Fitting an antibody Fv to a DinI family protein

This site on a DinI family protein posed a mixed chemical problem. Nonpolar side chains from its helices and strands lay among amides, charged loop residues and exposed backbone, so a binder had to cover greasy surface without leaving polar groups short of partners.

The target sequence was: MRIEIMLVKNQKTSQSVVDAFREEVDKRVIALFPNAVVQVRQGSYNKIEMPGVEVDEDRRRLNDLLQNVWADDSWLH

The starting Fv, with heavy and light variable domains, was: VH: EVQLVQSGAEVKKPGSSVKVSCKASGYSFSGYIMHWVRQAPGQGLEWIGEIEPKTGETKYNQKFKDRATLTVDKSTSTAYMELSSLRSEDTAVYYCARMAYFISYGGLDVWGQGTLVTVSS VL: DIQMTQSPSSVSASVGDRVTITCKASQSVSSYLAWYQQKPGKSPKLLIYKANNRASGVPSRFSDSGSGTDFTLTISSLQPEDFATYFCQQYDSSPYTFGGGTKVEIK

Modelled complex:
Amino acid sequence: MRIEIMLVKNQKTSQSVVDAFREEVDKRVIALFPNAVVQVRQGSYNKIEMPGVEVDEDRRRLNDLLQNVWADDSWLH
Amino acid sequence: EVQLVQSGAEVKKPGSSVKVSCKASGYSFSGYIMHWVRQAPGQGLEWIGEIEPKTGETKYNQKFKDRATLTVDKSTSTAYMELSSLRSEDTAVYYCARMAYFISYGGLDVWGQGTLVTVSS
Amino acid sequence: DIQMTQSPSSVSASVGDRVTITCKASQSVSSYLAWYQQKPGKSPKLLIYKANNRASGVPSRFSDSGSGTDFTLTISSLQPEDFATYFCQQYDSSPYTFGGGTKVEIK
Repeated sequence: MRIEIMLVKNQKTSQSVVDAFREEVDKRVIALFPNAVVQVRQGSYNKIEMPGVEVDEDRRRLNDLLQNVWADDSWLH
Repeated sequence: EVQLVQSGAEVKKPGSSVKVSCKASGYSFSGYIMHWVRQAPGQGLEWIGEIEPKTGETKYNQKFKDRATLTVDKSTSTAYMELSSLRSEDTAVYYCARMAYFISYGGLDVWGQGTLVTVSS
Repeated sequence: DIQMTQSPSSVSASVGDRVTITCKASQSVSSYLAWYQQKPGKSPKLLIYKANNRASGVPSRFSDSGSGTDFTLTISSLQPEDFATYFCQQYDSSPYTFGGGTKVEIK
């Protein structure tokens, strides 16, 4: 199971923000899917891809988790 | 329940400015991108721009870049669109609408009720 | 800017008819295309996002096909509540442009 996340590159999305986001996502994803691999990079769009996630419920749970992490400001401190 | 509630209709003279508000409730305001779209009477939809409430970052349709200003007030969960140097062709219903932060999710899933701005001399 | 050419501009149809609306992009938008329904005096309502995904609560009679530049919205059996104007929108690249709309009317 692989989760590939792209964060838009702008002046508010520093490498330290990317690293903090990845760390929080890793923690929450591993709690649900212990064998998952999370990759975060910067690019032109905010995007999620989940190669090999075949169960629709798992894809929905992961999408909701990722949206909730981004909406939560607590991991930035 | 997720809601976007916009300010009331306005009548403006050419050359003036308008500021439309969009108050969000029922969701994490900073987690979604706020878009602004307008619709002239009997016409189609035109994208004005977007703002990320978490960062304040904006993107504008180049057509409006010199006249439109998008802002947010995170403490009141309110987005604003200001349009200056109004002309009669700016007469339209102005909508706010949200989109999930990650575009893989999809389009504008919640819309405000619309704000009619009428520009006449 | 990516231009979205939507056709037809209007269609007259009866309850039970199959209705097909096309949307053509001036360049590839991959799968980042949405469809909206708008009734008079109301805000648009999201029907389909990322080309082939129905929004929550949207009946299965609504479907999309296509990718890249050519997209089709199909209403397999038109119902009384489906008489409305339909818009496509690309959200692959800014500005996120809309098609001109298709009005579906009672015959």

All structures and binding changes here were computed, and none was measured in a laboratory. Numbering runs sequentially along each chain and follows no antibody convention. Binder residues are marked heavy or light, and unmarked residues belong to the target. Each design was made from the best so far, called the incumbent.

With heavy Y101I, in CDR-H3, the binder was predicted to grip the target about as well as before. The tyrosine had rested against target N46 and W70 and hydrogen-bonded to N46. Isoleucine still touched both but lost that bond. New hydrogen bonds, from its backbone to Q67 and from heavy E52 to W70, may have compensated. The starting design remained the incumbent.

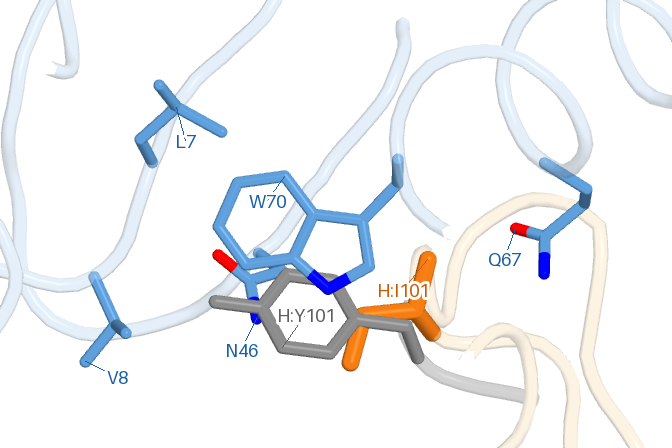
Heavy Y101I is shown with the old side chain gray, the new one orange, and target residues including N46, Q67 and W70 blue. These views use one predicted model apiece and draw its polar contacts as dashes; a bond that most other predictions lack is treated as absent in the text.

Predicted binding, given heavy S28Y/G31Q in CDR-H1, dropped. The serine had hydrogen-bonded to the backbone of target A71, and the glycine backbone to Q67. The variant could not be placed reliably, so its contacts were unknown, and neither mutation could be blamed alone. Both were discarded.

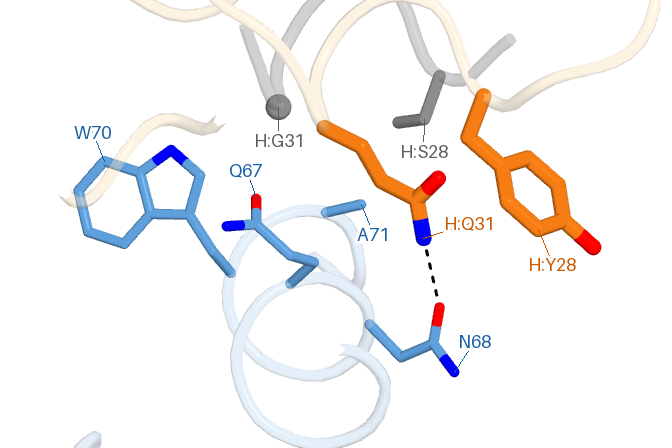
Heavy S28Y/G31Q is shown with target Q67, N68, W70 and A71.

As long as heavy Y101F was included, the binder was expected to outbind the incumbent, and it took that place. Removing the hydroxyl cost the hydrogen bond to N46, but the ring stayed against N46 and W70 and also reached L7. A purely nonpolar ring probably suited the leucine and tryptophan better.

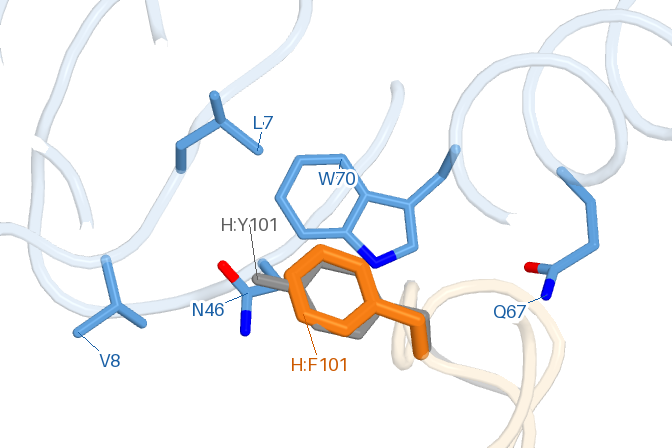
Heavy Y101F is shown with target L7, N46, Q67 and W70.

After heavy S104D, in CDR-H3, the binder showed a predicted gain in affinity and became the incumbent. Serine and aspartate both hydrogen-bonded to the backbone of target I48, so that contact did not explain the gain. Attraction between the new carboxylate and neighbouring K47 was a plausible cause.

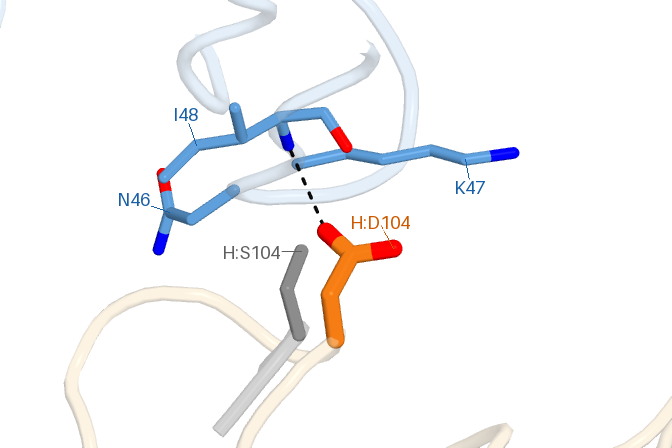
Heavy S104D is shown with target N46, K47 and I48.

With heavy F102M, the modelled grip was far weaker, and phenylalanine was kept. This CDR-H3 ring had lain against target I5, N46, K47, I48, L66 and Q67, spanning strand and helix. No dependable structure emerged for the variant, but a flexible thioether presumably could not fill that space as a broad, rigid ring did.

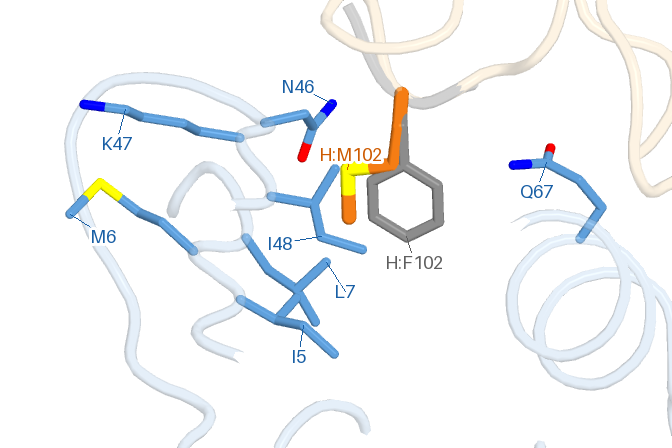
Heavy F102M is shown with target I5, N46, K47, I48 and Q67.

Computed binding, given heavy K54I in CDR-H2, fell steeply, and the incumbent stood. The lysine had formed a salt bridge with target D73, hydrogen-bonded to the backbones of W70 and D72, and leaned on W70 and L76. The variant's placement was uncertain, but an isoleucine side chain could supply none of those polar interactions, which likely mattered.

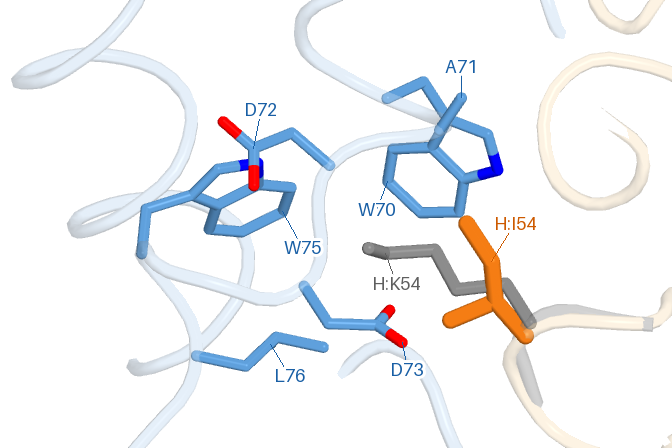
Heavy K54I, laid onto the earlier design's pose, is shown with target W70, D72, D73 and L76.

Carrying heavy F101I, the binder was expected to underperform the incumbent, so the ring stayed. Isoleucine retained W70 and gained a backbone hydrogen bond to Q67, but gave up L7 and N46. Light Y32 and light D92 also lost hold of target Y45. Of the three residues tried here, phenylalanine seemed best to combine reach with nonpolar character.

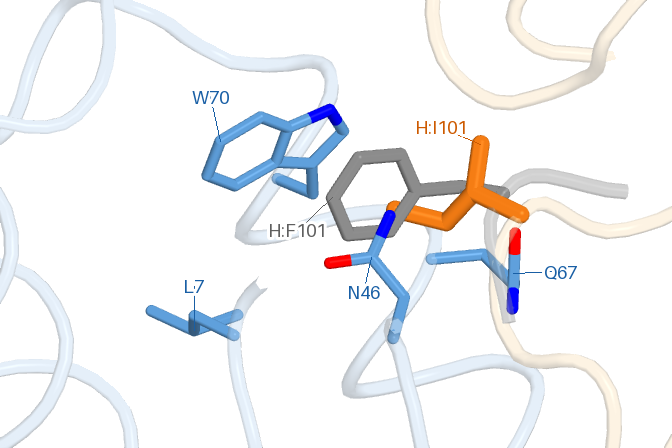
Heavy F101I is shown with target L7, N46, Q67 and W70.

After heavy K54R, predicted affinity was on a par with the incumbent's, and lysine was retained. Arginine preserved the D73 salt bridge, the bond to the W70 backbone and the contacts with W70 and L76. It added W75 but lost the bond to D72, while heavy G31 lost its bond to Q67. Set beside isoleucine, this suggested a need for a long, positively charged hydrogen-bond donor.

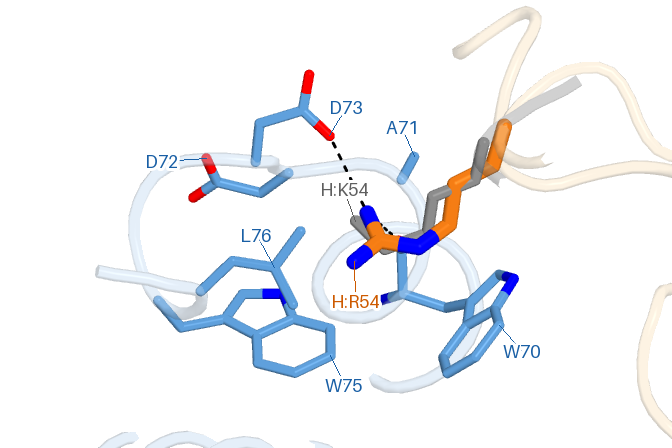
Heavy K54R is shown with target W70, D72, D73, W75 and L76.

With heavy G31N/Y105S, the binder was predicted to hold the target far less well, and the pair was dropped. The glycine backbone had bonded to Q67, and the CDR-H3 tyrosine had covered N63 on the same helix. Crowding at the first position or lost cover at the second might have been responsible, but the mutations came together and gave no trustworthy structure.

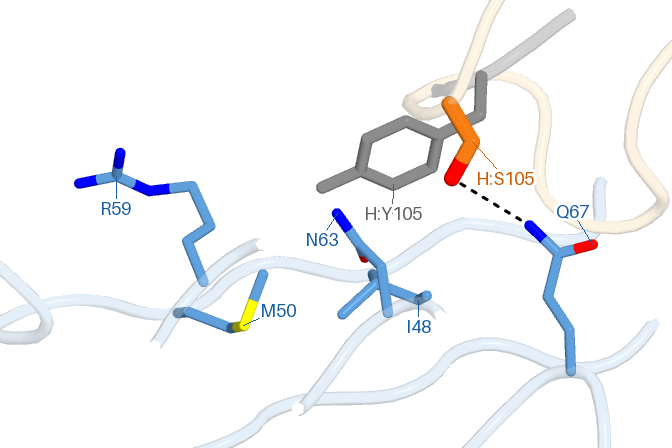
Heavy Y105S is shown with target I48, M50, R59, N63 and Q67.

Modelled binding, given light Y32V in CDR-L1, declined, and tyrosine stayed. Its ring had rested on target Y45, whereas valine made no lasting contact with the target. The shorter side chain apparently could not span the gap.

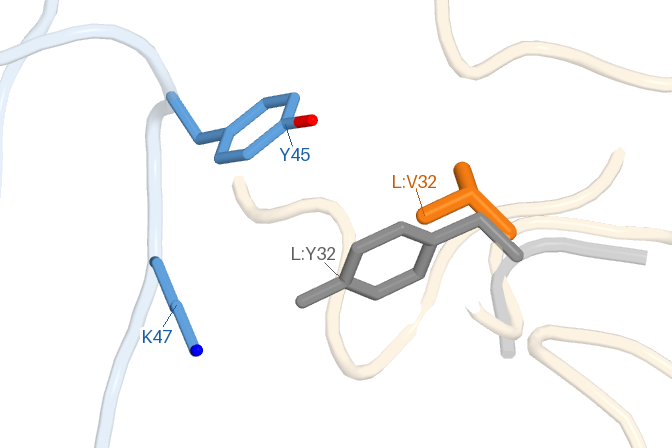
Light Y32V is shown with target Y45 and K47.

Once heavy T55L was included, the binder was expected to outbind the incumbent by a wide margin, and replaced it. At this CDR-H2 position threonine had touched only target K12. Leucine reached K12, T13, V17 and W70, and heavy E57 also settled against K12. The gain probably came from burying the nonpolar patch around V17 and W70.

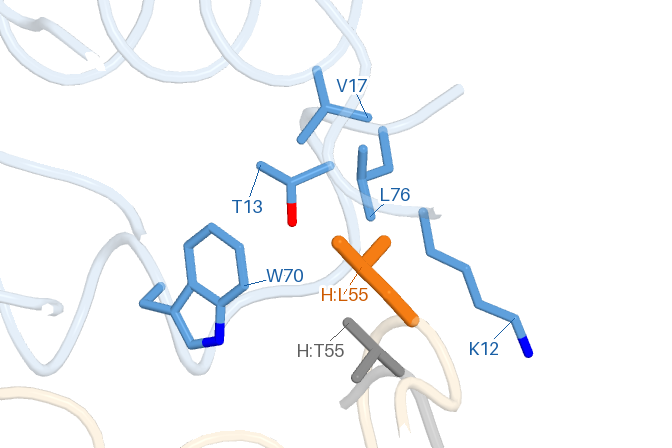
Heavy T55L is shown with target K12, T13, V17 and W70.

After heavy A100K, in CDR-H3, computed affinity was about level, and the incumbent was unchanged. Alanine had only grazed target Q67. Lysine lay against it, and the backbone of heavy F101 bonded to it, but heavy E57 slipped off K12. These changes may have cancelled out.

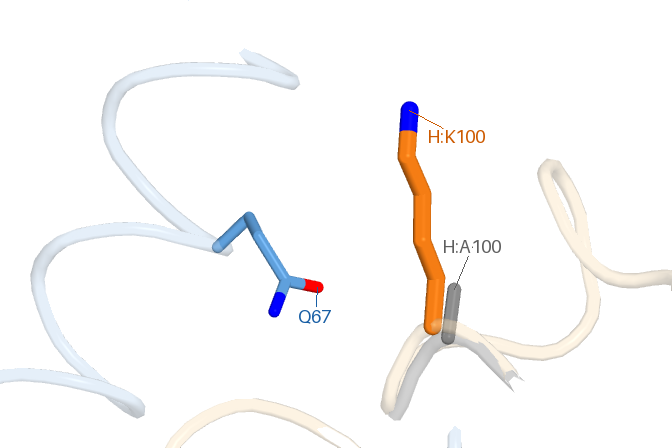
Heavy A100K is shown with target Q67.

With heavy I103P, the predicted grip was much poorer, and the mutation was rejected. This CDR-H3 isoleucine had contacted target Y45 and K47 while its backbone hydrogen-bonded to that of N46. Proline merely touched N46, and light Y32 and light D92 lost Y45. Proline lacks an amide hydrogen and restricts the backbone, so it likely disrupted the pairing of the two main chains.

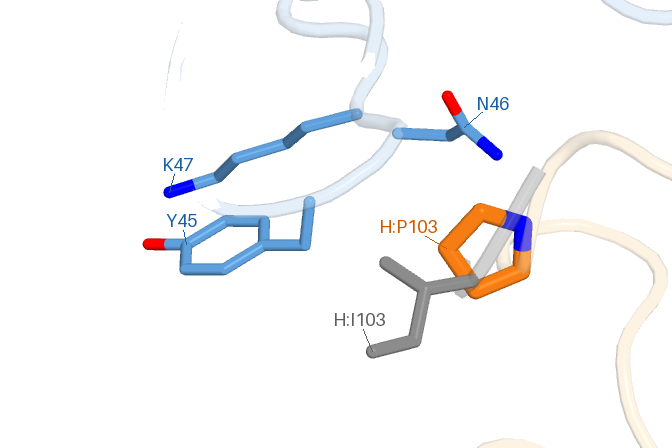
Heavy I103P is shown with target Y45, N46 and K47.

Predicted binding, given heavy L55S, dropped sharply, so leucine remained. Serine kept only K12, giving up T13, V17 and W70. Heavy G56 and heavy E57 also let go of K12, and heavy K54 of W75. Like threonine, serine seemed too short and polar to cover this patch.

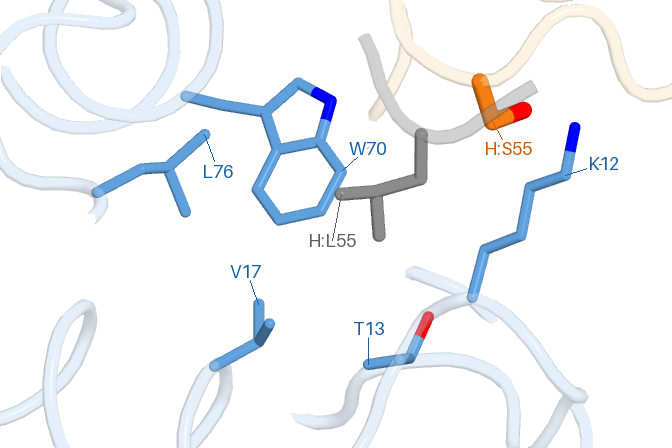
Heavy L55S is shown with target K12, T13, V17 and W70.

As long as heavy A100K/Y105L was included, the binder was expected to outbind the incumbent, and both mutations were carried forward. Lysine again lay against Q67, and the backbone of heavy F101 again bonded to it. Leucine kept the tyrosine's contact with N63 but not its hydrogen bond. Because heavy A100K alone had made little difference, the gain pointed to the leucine or to the combination, though the contacts did not show why.

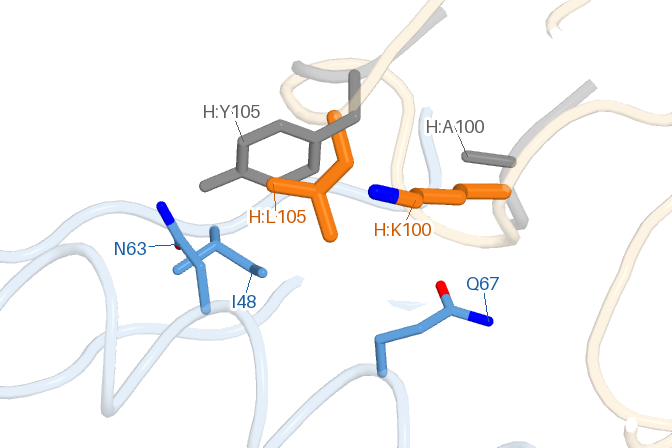
Heavy A100K/Y105L is shown with target I48, N63 and Q67.

After heavy G31D, the binder showed a large predicted loss in affinity, and glycine was kept. Aspartate preserved the backbone bond to Q67 and added contact with A71, but the hydrogen bonds from heavy S28 to A71 and heavy S30 to D73 disappeared. A side chain here may have displaced CDR-H1. That would also fit the designs containing glutamine or asparagine, although each of those carried a second mutation.

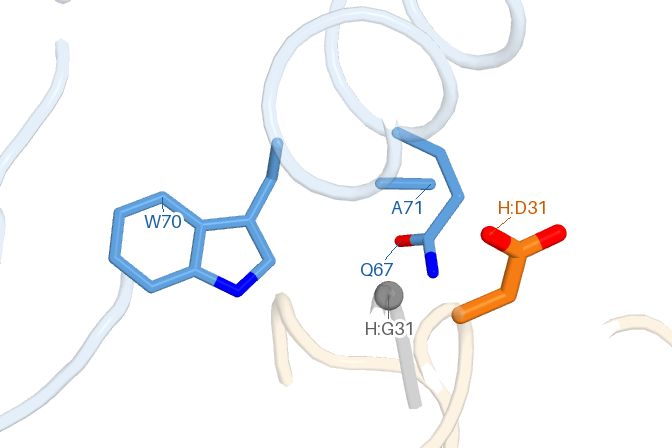
Heavy G31D is shown with target Q67, W70 and A71.

The best design overall carried heavy T55L/A100K/Y101F/S104D/Y105L and an unchanged light chain. It was predicted to bind far better than the start, with a confidently modelled interface.

Its sequence was: VH: EVQLVQSGAEVKKPGSSVKVSCKASGYSFSGYIMHWVRQAPGQGLEWIGEIEPKLGETKYNQKFKDRATLTVDKSTSTAYMELSSLRSEDTAVYYCARMKFFIDLGGLDVWGQGTLVTVSS VL: DIQMTQSPSSVSASVGDRVTITCKASQSVSSYLAWYQQKPGKSPKLLIYKANNRASGVPSRFSDSGSGTDFTLTISSLQPEDFATYFCQQYDSSPYTFGGGTKVEIK

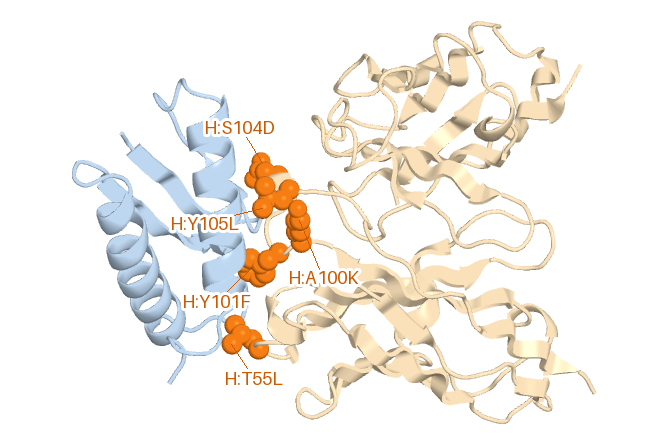
The whole final complex is shown with the target pale blue, the binder pale orange, and side chains that differ from the start as orange spheres.

Taken together, the predictions favored a nonpolar core built from CDR-H2 and CDR-H3. It needed leucine at heavy 55 against target V17 and W70, phenylalanine at heavy 101 against L7 and W70, and phenylalanine at heavy 102 among I5, I48 and L66. Around that core they favored complementary charges: lysine or arginine at heavy 54 for D73, and aspartate at heavy 104, which formed a salt bridge with K47 in the final model. They also favored a backbone at heavy 103 able to pair with N46, an aromatic ring at light 32 for Y45, and lysine at heavy 100 together with leucine at heavy 105.

The changes they disfavored were small polar residues at heavy 55, an uncharged branched residue at heavy 54, proline at heavy 103, and loss of the rings at heavy 101, heavy 102 or light 32. Heavy 31 was best left as glycine, since every design that replaced it was predicted to bind less well.